# A nanobody against the strand and helices of a RelE toxin

The surface this nanobody covered was a beta strand and the helices beside it, with hydrophobic side chains in the middle and charged ones around the rim. It belongs to a type II toxin-antitoxin system RelE family toxin from Ferroplasma acidiphilum. All structures and binding outcomes here were computed, and none was measured in an experiment.

Target: MTFEIVLTNEAENFIKKCDKDIRNRILKSIRRLEDDPEIEKPLTSILTGLWSLRIVDYRAIYQIKNNKLTVVVIKIGHRKNVY

Starting nanobody: QVQLQESGGGLVQPGGSLRLSCAASGRTFSNYSMGWFRQAPGKGREFVASINGSGSSTDYTDSVKGRFTISRDNAKNTMYLQMNNLKPEDTATYYCARLLFAGSTDADYNVSHWGQGTQVTVSS

Structure prediction before any mutation:
Amino acid sequence: MTFEIVLTNEAENFIKKCDKDIRNRILKSIRRLEDDPEIEKPLTSILTGLWSLRIVDYRAIYQIKNNKLTVVVIKIGHRKNVY
Amino acid sequence: QVQLQESGGGLVQPGGSLRLSCAASGRTFSNYSMGWFRQAPGKGREFVASINGSGSSTDYTDSVKGRFTISRDNAKNTMYLQMNNLKPEDTATYYCARLLFAGSTDADYNVSHWGQGTQVTVSS
Repeated sequence: MTFEIVLTNEAENFIKKCDKDIRNRILKSIRRLEDDPEIEKPLTSILTGLWSLRIVDYRAIYQIKNNKLTVVVIKIGHRKNVY
Repeated sequence: QVQLQESGGGLVQPGGSLRLSCAASGRTFSNYSMGWFRQAPGKGREFVASINGSGSSTDYTDSVKGRFTISRDNAKNTMYLQMNNLKPEDTATYYCARLLFAGSTDADYNVSHWGQGTQVTVSS
């Protein structure tokens, strides 16, 4: 079962500012969620319902919409300040 | 599941015009960035144009700027490429593509779905 990836404006704006090599690494990693959106562990506490994909020094915060077979990538940032 | 179907290709003389259409199936077309790529015989597939989900931002490869216009009609789930002043070097198979990110011309990681392609031939 394959999930569709959708980026928010905030996530797109982050990727737009990245150098080509970093951008390609981020996109390649995000595409892994198409086949396995639960590849990482879910976040807890006040962030319950969200997930964090590890991308070297970056993190992608995303939500899984199982009823729509959609992964919404909400935010991408450096791991120190993405939350 | 997203499926993409191009139409509108054909044979045209230099200086002529064609309008390509890409009908998309699936939900939430307005969330999707879209693009056009083309492939001439014996060459790799190259970026032509892209458009973000709302249609507010577009990008073009240099060789088509001022001649090609990408647009979308989200009510009809359709993307378009208006090609004016066509040249023999525009001859290629044109593919519509669903993009993860409209600002990247690299197809390998950025294209999630490809159409079947439509042939455009510019010859006198």

Numbering runs sequentially along each chain, without an antibody scheme. The target's strand carried E4, I5, V6 and L7. One helical stretch supplied E12, I15 and K16, and the next R23, N24, L27, K28, R31 and E34, with K20 at its start. The nanobody approached with its CDR1 and CDR3 loops. Below, changed residues are always the binder's, and the partners they touch are the target's.

## The edges of the footprint

Trial 1 was R27Y+D106S+Y109L. In CDR1, R27 grazed K68; in CDR3, D106 hydrogen-bonded to N24 and Y109 lay against N24, L27 and K28. Predicted binding held steady, so the starting design remained the current lead. S106 lost the hydrogen bond, but L109 kept the same neighbors and added a backbone bond to R31, suggesting that this spot did not require a ring.

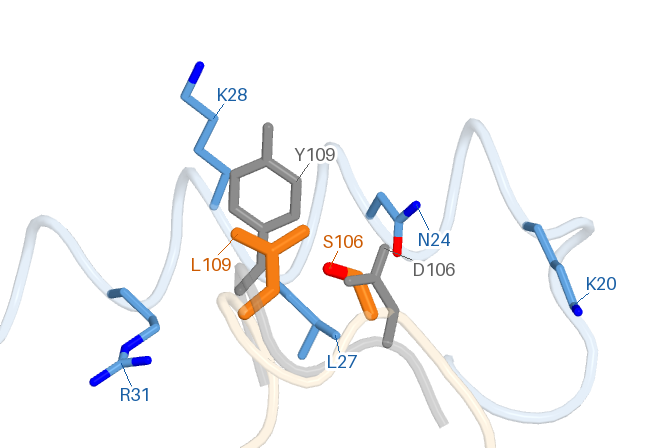
Y109L and D106S near N24, L27 and K28, with old side chains gray, new ones orange and target residues blue. Here and below, any dashes link polar atoms that lie close in one sampled model; the text follows the consensus of the predictions, so the two can differ.

Trial 2, S104G+S112D, changed CDR3 serines that brushed R23 and N24, and R31 and E34, respectively. By the model's reckoning, the variant bound about as well as the current lead, which stayed. G104 had no lasting contact, and D112 put a negative charge near E34. Both positions were probably too peripheral to matter much.

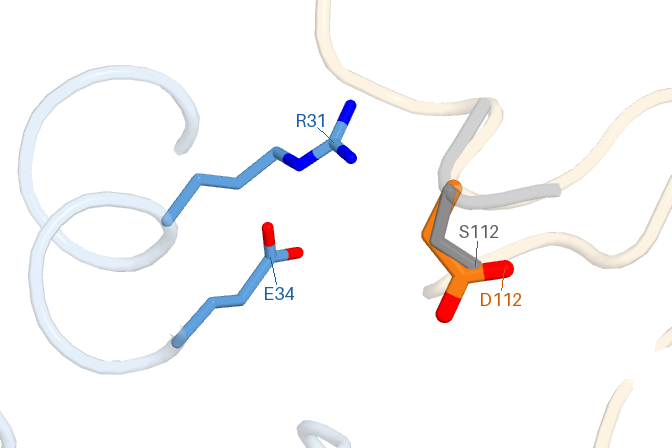
S112D beside the target's R31 and E34.

Trial 3 tried R27S+N31D in CDR1, where the old residues only skimmed K68 and V6. Honestly, the prediction looked like a wash, and the changes were dropped. S27 lost touch and D31 settled against V6. New hydrogen bonds elsewhere, to E12, K16 and N24, brought no evident advantage.

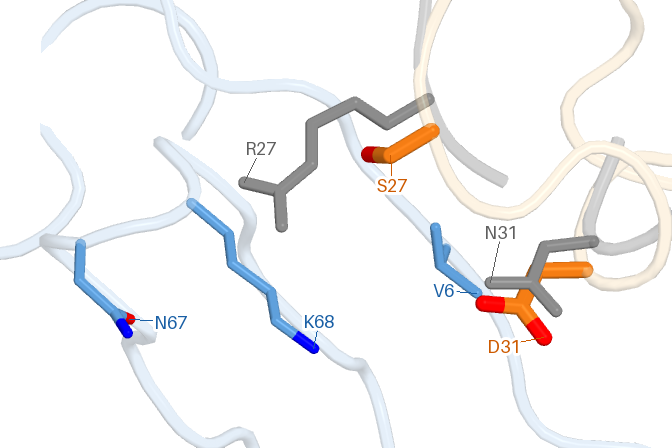
R27S and N31D with the target's V6, N67 and K68.

## CDR3 across the helices

Trial 4 was L100H+D106L. L100 sat among I5, L27 and R31, while D106 held N24. The predicted outcome was a large loss of binding, with no reliable pose. Histidine may have been too polar for that patch, and leucine could not replace aspartate's hydrogen bond.

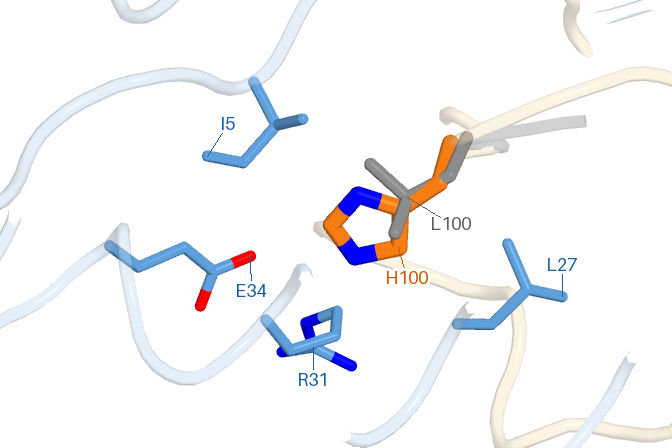
L100H overlaid on the earlier pose, near I5, L27, R31 and E34.

In trial 5, S33I+V111F, CDR1's S33 had only light contact with E12, and V111's backbone bonded to R31. What the pair did, basically, was cut predicted binding sharply. The model could not place the binder with confidence. The contacts offered no explanation, though the extra bulk might have disturbed the loops.

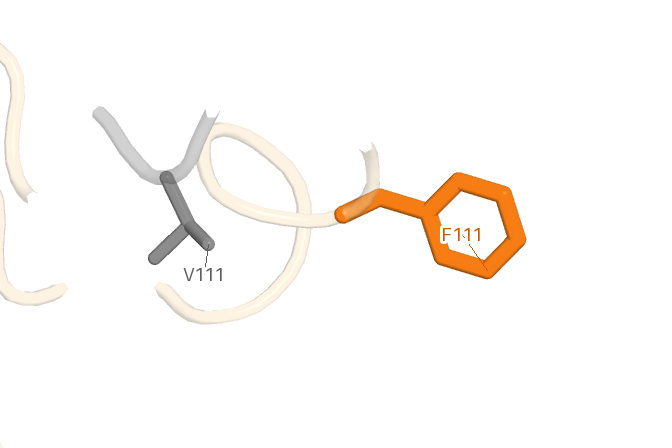
V111F overlaid on the earlier pose, with no target residue close enough to draw.

Trial 6 combined R27Y+L100Y+Y109T, replacing the arginine near K68, the leucine on I5, L27 and R31, and the tyrosine on N24, L27 and K28. According to the prediction, it bound better, and it became the current lead. The pose shifted: Y100 lay against R31 and E34 and hydrogen-bonded to E34, while T109 bonded to N24. Y27 merely grazed E4, but the binder's T28 and N31 now bonded to that glutamate. These additions plausibly outweighed lost bonds to I5 and R31, although no single change could be credited.

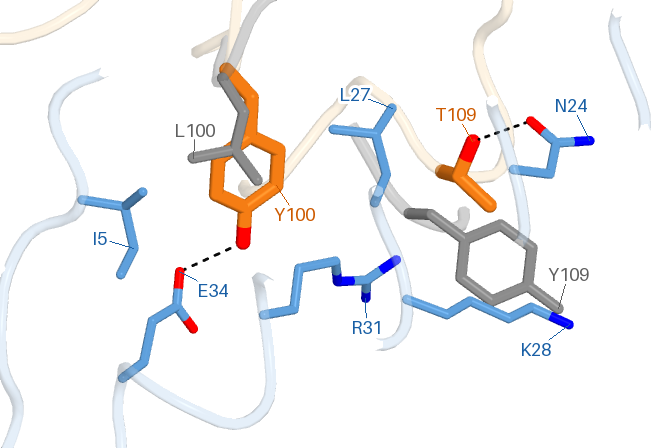
L100Y and Y109T among I5, N24, L27, K28, R31 and E34.

## Where the strand meets the helices

Trial 7 was Y27N+Y32M+Y100Q. Y27 brushed E4, Y32 rested on E4 and bonded to the I5 backbone, and Y100 engaged R31 and E34. For this trio, predicted binding was far lower, and no dependable pose emerged. Losing aromatic surface and hydroxyls at both the strand and the helix was a likely cause.

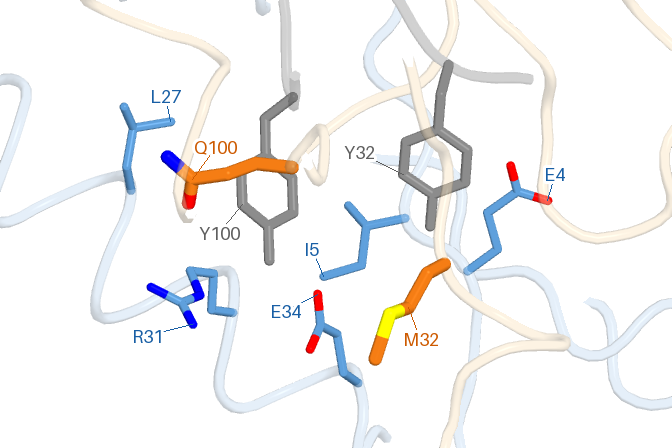
Y100Q and Y32M near E4, I5, L27, R31 and E34.

Trial 8, F101I+V111A, changed a phenylalanine touching E12, I15, K16, R23 and L27, and a valine now without steady contact. By the model's reckoning, this was a stronger binder, and it became the current lead. I101 gave up R23 and reached L7, A111 stayed clear of the target, and the binder's D106 leaned on K20. The smaller, branched side chain may have fitted better between the helices, though V111A could have contributed.

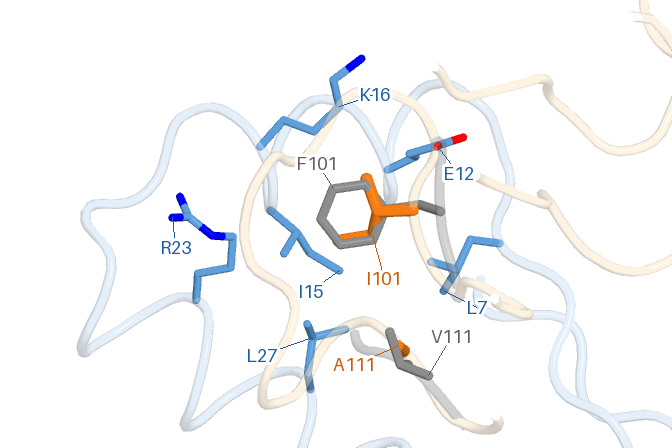
F101I and V111A with L7, E12, I15, K16, R23 and L27.

Trial 9 made Y27W+Y32L, where Y27 skimmed E4 and Y32 held both E4 and the I5 backbone. The prediction looked like a big step backward. W27 pressed against E4, but L32 hardly reached it, and the bonds from the binder's T28 and N31 to E4 vanished. Added packing apparently could not replace that polar network.

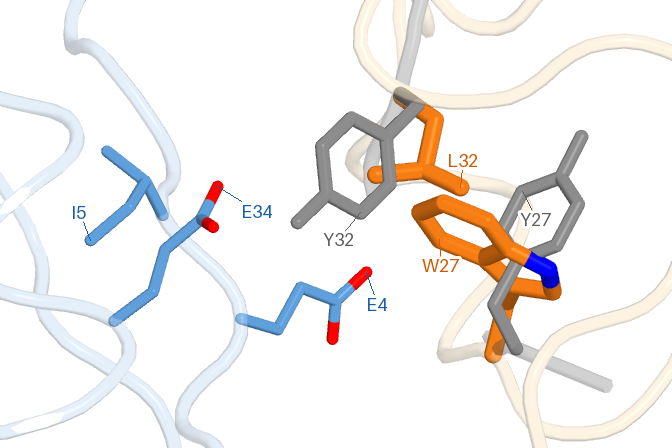
Y32L and Y27W near E4, I5 and E34.

## The middle of CDR3

Trial 10 was I101K+A102Q+N110W. I101 nestled among L7, E12, I15, K16 and L27, A102's backbone bonded to E12 and K16, and N110 grazed L27. The computed outcome was a severe loss of binding, without a trustworthy pose. Lysine near K16 and hydrophobic side chains was one suspect, and crowding by the other replacements was another.

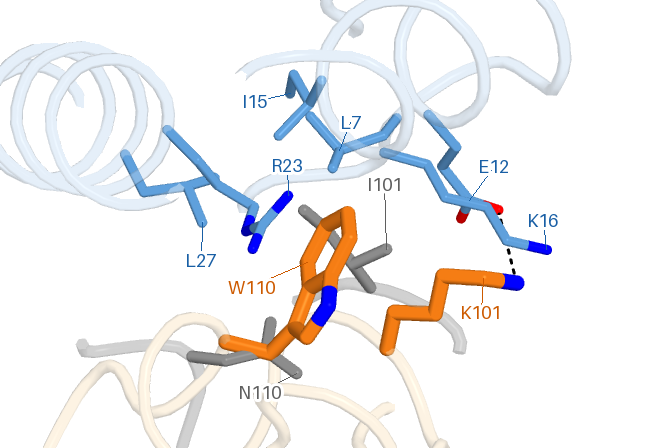
I101K and N110W with L7, E12, I15, K16, R23 and L27.

Trial 11 tried Y100V+A102R. Y100 now touched I5, L27 and R31 and bonded to R31 and E34, while A102 made its backbone bonds to E12 and K16. The pair reduced predicted binding. V100 kept packing on L27 and R31 but lost the hydrogen bonds. R102 preserved its backbone bonds while bringing a positive charge near K16, so both lost bonds and repulsion may have counted.

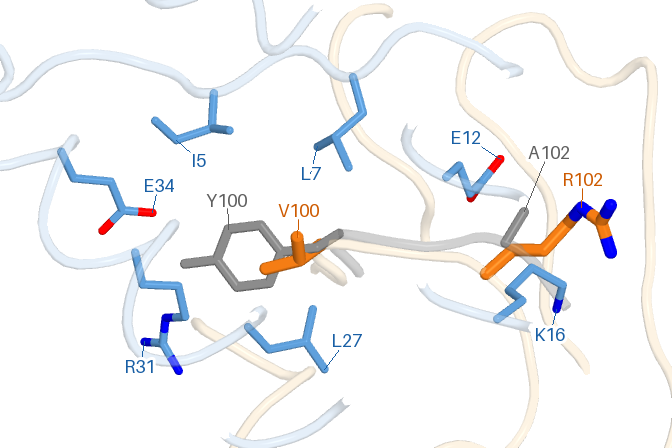
Y100V and A102R among I5, L7, E12, K16, L27, R31 and E34.

Trial 12, Y27R+Y100E+A102P, replaced the tyrosine grazing E4, the tyrosine bonded to R31 and E34, and the alanine bonded to E12 and K16. According to the prediction, it bound far worse. The binder took a different pose, with R27 brushing T2 and D35, E100's backbone bonding to R31, and P102 on I5, L7 and R31. Proline has no backbone NH to donate, which may have helped dislodge the loop from E12.

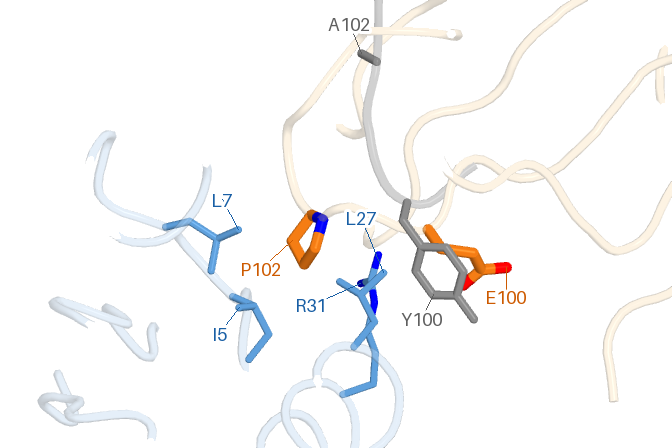
Y100E and A102P near I5, L7, L27 and R31, with the old binder laid onto the new pose.

Trial 13 was Y100R+A102L, again altering the contacts with R31 and E34 and with E12 and K16. For this pair, modelled binding was much lower, with no convincing placement. Arginine might have paired with E34, but it would also have faced R31, and leucine may have crowded the turn.

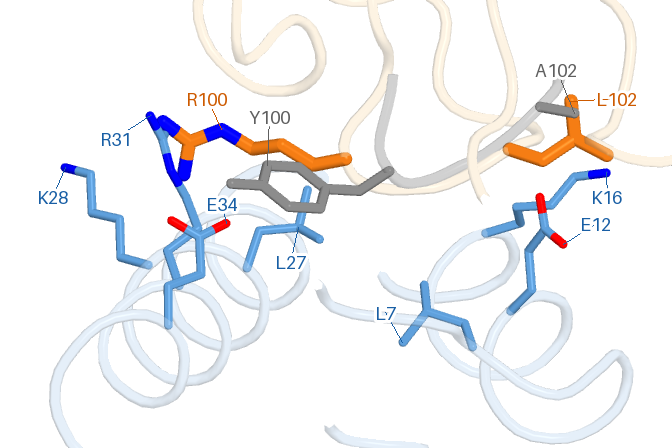
Y100R and A102L overlaid on the earlier pose, near E12, K16, R31 and E34.

## Contacts along the strand

Trial 14 paired Y32L+I101Y. Y32 held E4 and the I5 backbone, and I101 sat between L7 and the helices. The model reckoned this a far weaker binder. The pose shifted, L32 moved onto V6, and Y101 bonded to R23. The binder's R98 gained a salt bridge with E4, but T28 and N31 lost their bonds to it. That repeated trial 9 and pointed to the shared Y32L.

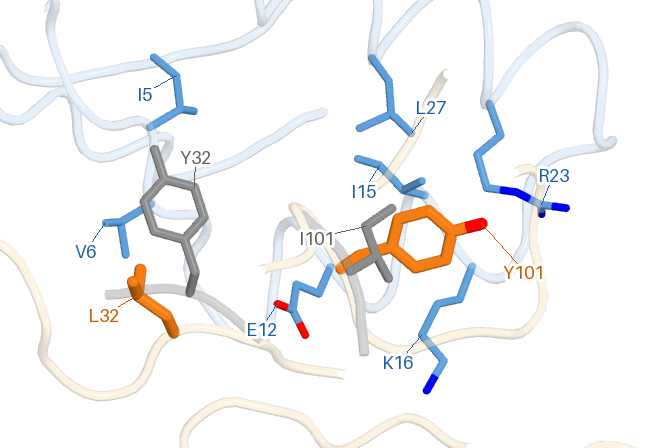
I101Y and Y32L with I5, V6, E12, I15, K16, R23 and L27.

Trial 15 was T28D+S112Y. T28 bonded to E4 through both backbone and side chain, whereas S112 had no lasting contact. The prediction looked like a major setback, and the pose was unresolved. Aspartate probably hurt by replacing a hydrogen-bond donor with a negative charge beside E4, though S112Y was not tested alone.

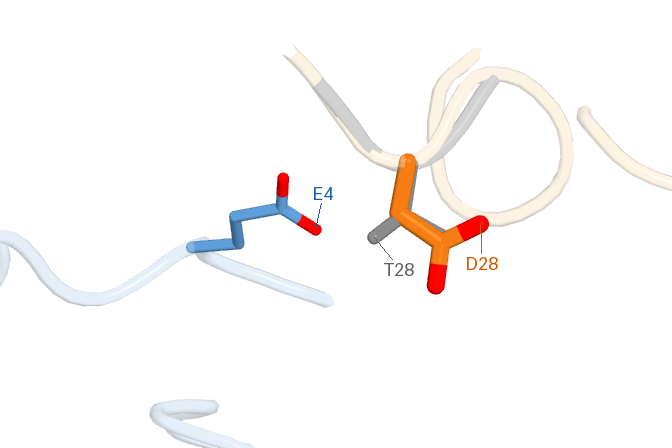
T28D overlaid on the earlier pose, beside the target's E4.

Trial 16, Y27I+Y32S+Y100D, replaced the tyrosines at E4, at E4 and I5, and at R31 and E34. The predicted outcome was a steep loss of binding, with no credible pose. Serine was probably too short to reach the I5 backbone, and aspartate risked repelling E34.

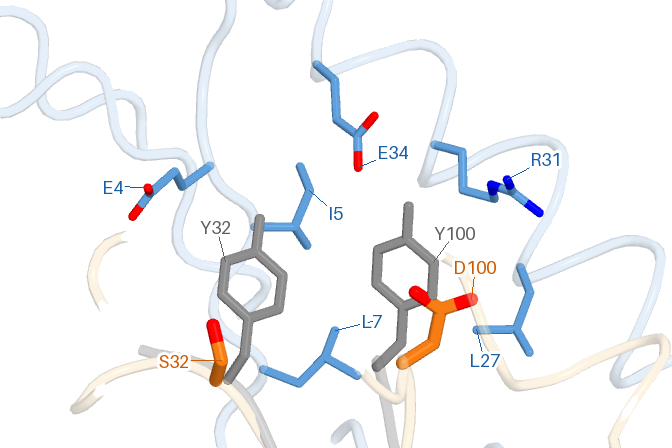
Y100D and Y32S overlaid on the earlier pose, near E4, I5, R31 and E34.

## The two sides of CDR3

Trial 17 made R98H+Y100N. R98 had no steady target contact, while Y100 spanned I5, L27, R31 and E34. The pair greatly reduced predicted binding and left the placement uncertain. Asparagine likely lacked tyrosine's reach and surface; the contacts said nothing about R98H's share.

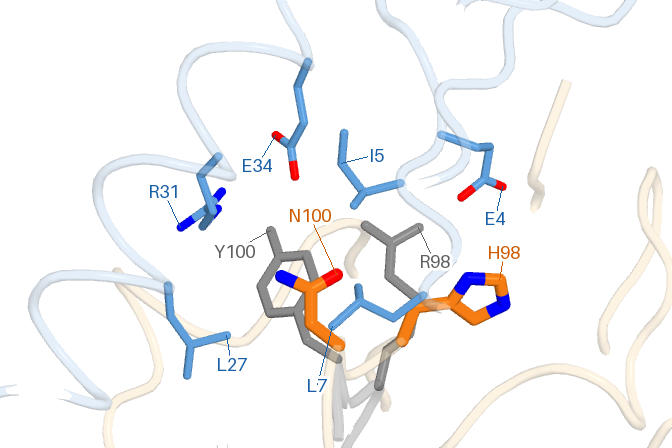
Y100N and R98H with E4, I5, L7, L27, R31 and E34.

Trial 18 was Y32F+N110D. Y32 lay on E4 and bonded to the I5 backbone, and N110 just brushed L27. According to the prediction, binding was far worse, and no pose could be trusted. Phenylalanine keeps the ring but drops the hydroxyl, suggesting that the hydrogen bond mattered. A new charge beside hydrophobic L27 could also have been responsible.

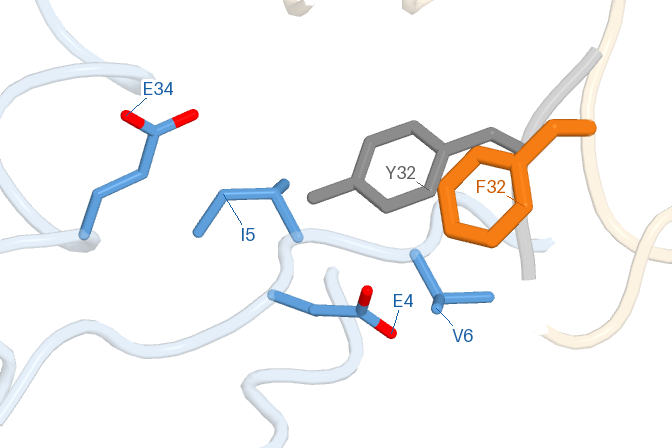
Y32F near the target's E4, I5, V6 and E34.

Trial 19 tried I101S+T109N. I101 packed among L7, E12, I15, K16 and L27, while T109 bonded to N24 and, through its backbone, to R31. For this pair, predicted binding was higher, and it became the current lead. S101 bonded to E12 and still touched I15, and N109 bonded to R31. The binder's G103 added a backbone bond to E12 and R98 formed a salt bridge with E34, while A102's bond to K16 and D106's salt bridge with R23 disappeared. A small serine may have let the loop close around E12, though neither change was isolated.

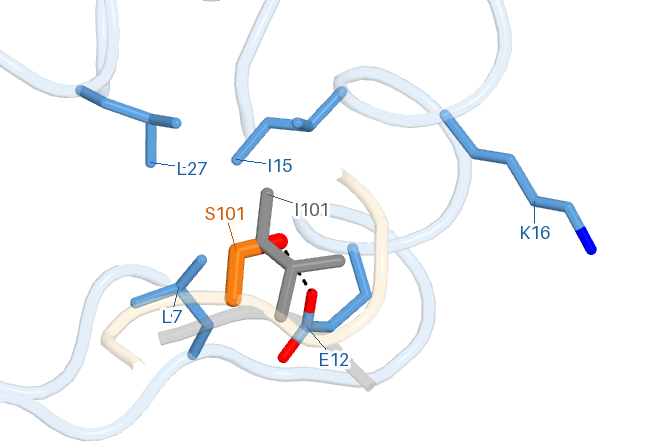
I101S with the target's L7, E12, I15, K16 and L27.

## What this target wants

The best design came from trial 19 and carried R27Y+L100Y+F101S+Y109N+V111A relative to the start. It was predicted to bind far better than the original, with a confidently modelled interface.

Final nanobody: QVQLQESGGGLVQPGGSLRLSCAASGYTFSNYSMGWFRQAPGKGREFVASINGSGSSTDYTDSVKGRFTISRDNAKNTMYLQMNNLKPEDTATYYCARLYSAGSTDADNNASHWGQGTQVTVSS

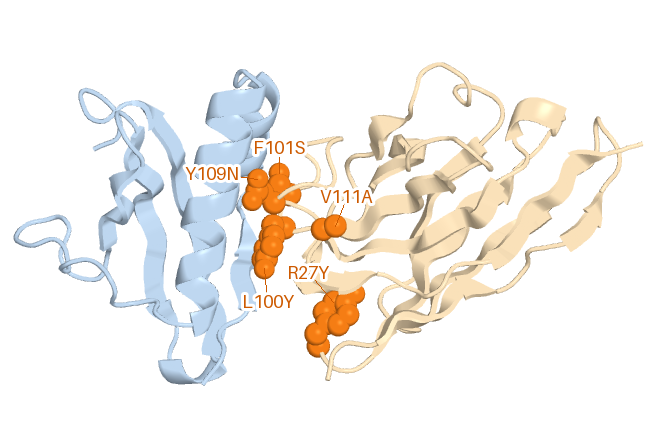
The final complex, with the target pale blue, the binder pale orange and side chains that differ from the start as orange spheres.

The predictions favored a binder that offered hydrogen bonds to the target's glutamates. At E4, that meant the binder's T28 and N31, with Y32 alongside bonding to the I5 backbone. At E12, it meant a small, polar S101 and the backbones of A102 and G103. At E34, it meant the positive R98 and a tyrosine at 100, whose ring also covered I5 and R31. Around the rim, the binder's D106 paired with K20, N109 bonded to R31, and S104 and N110 rested on R23 and L27.

The predictions disfavored variants that replaced Y32, put a charged or smaller polar residue at 100, placed lysine or tyrosine at 101, swapped A102 for something larger or for proline, or set an acid at 28 beside E4. Since every trial combined changes, these were patterns rather than proven effects of single residues.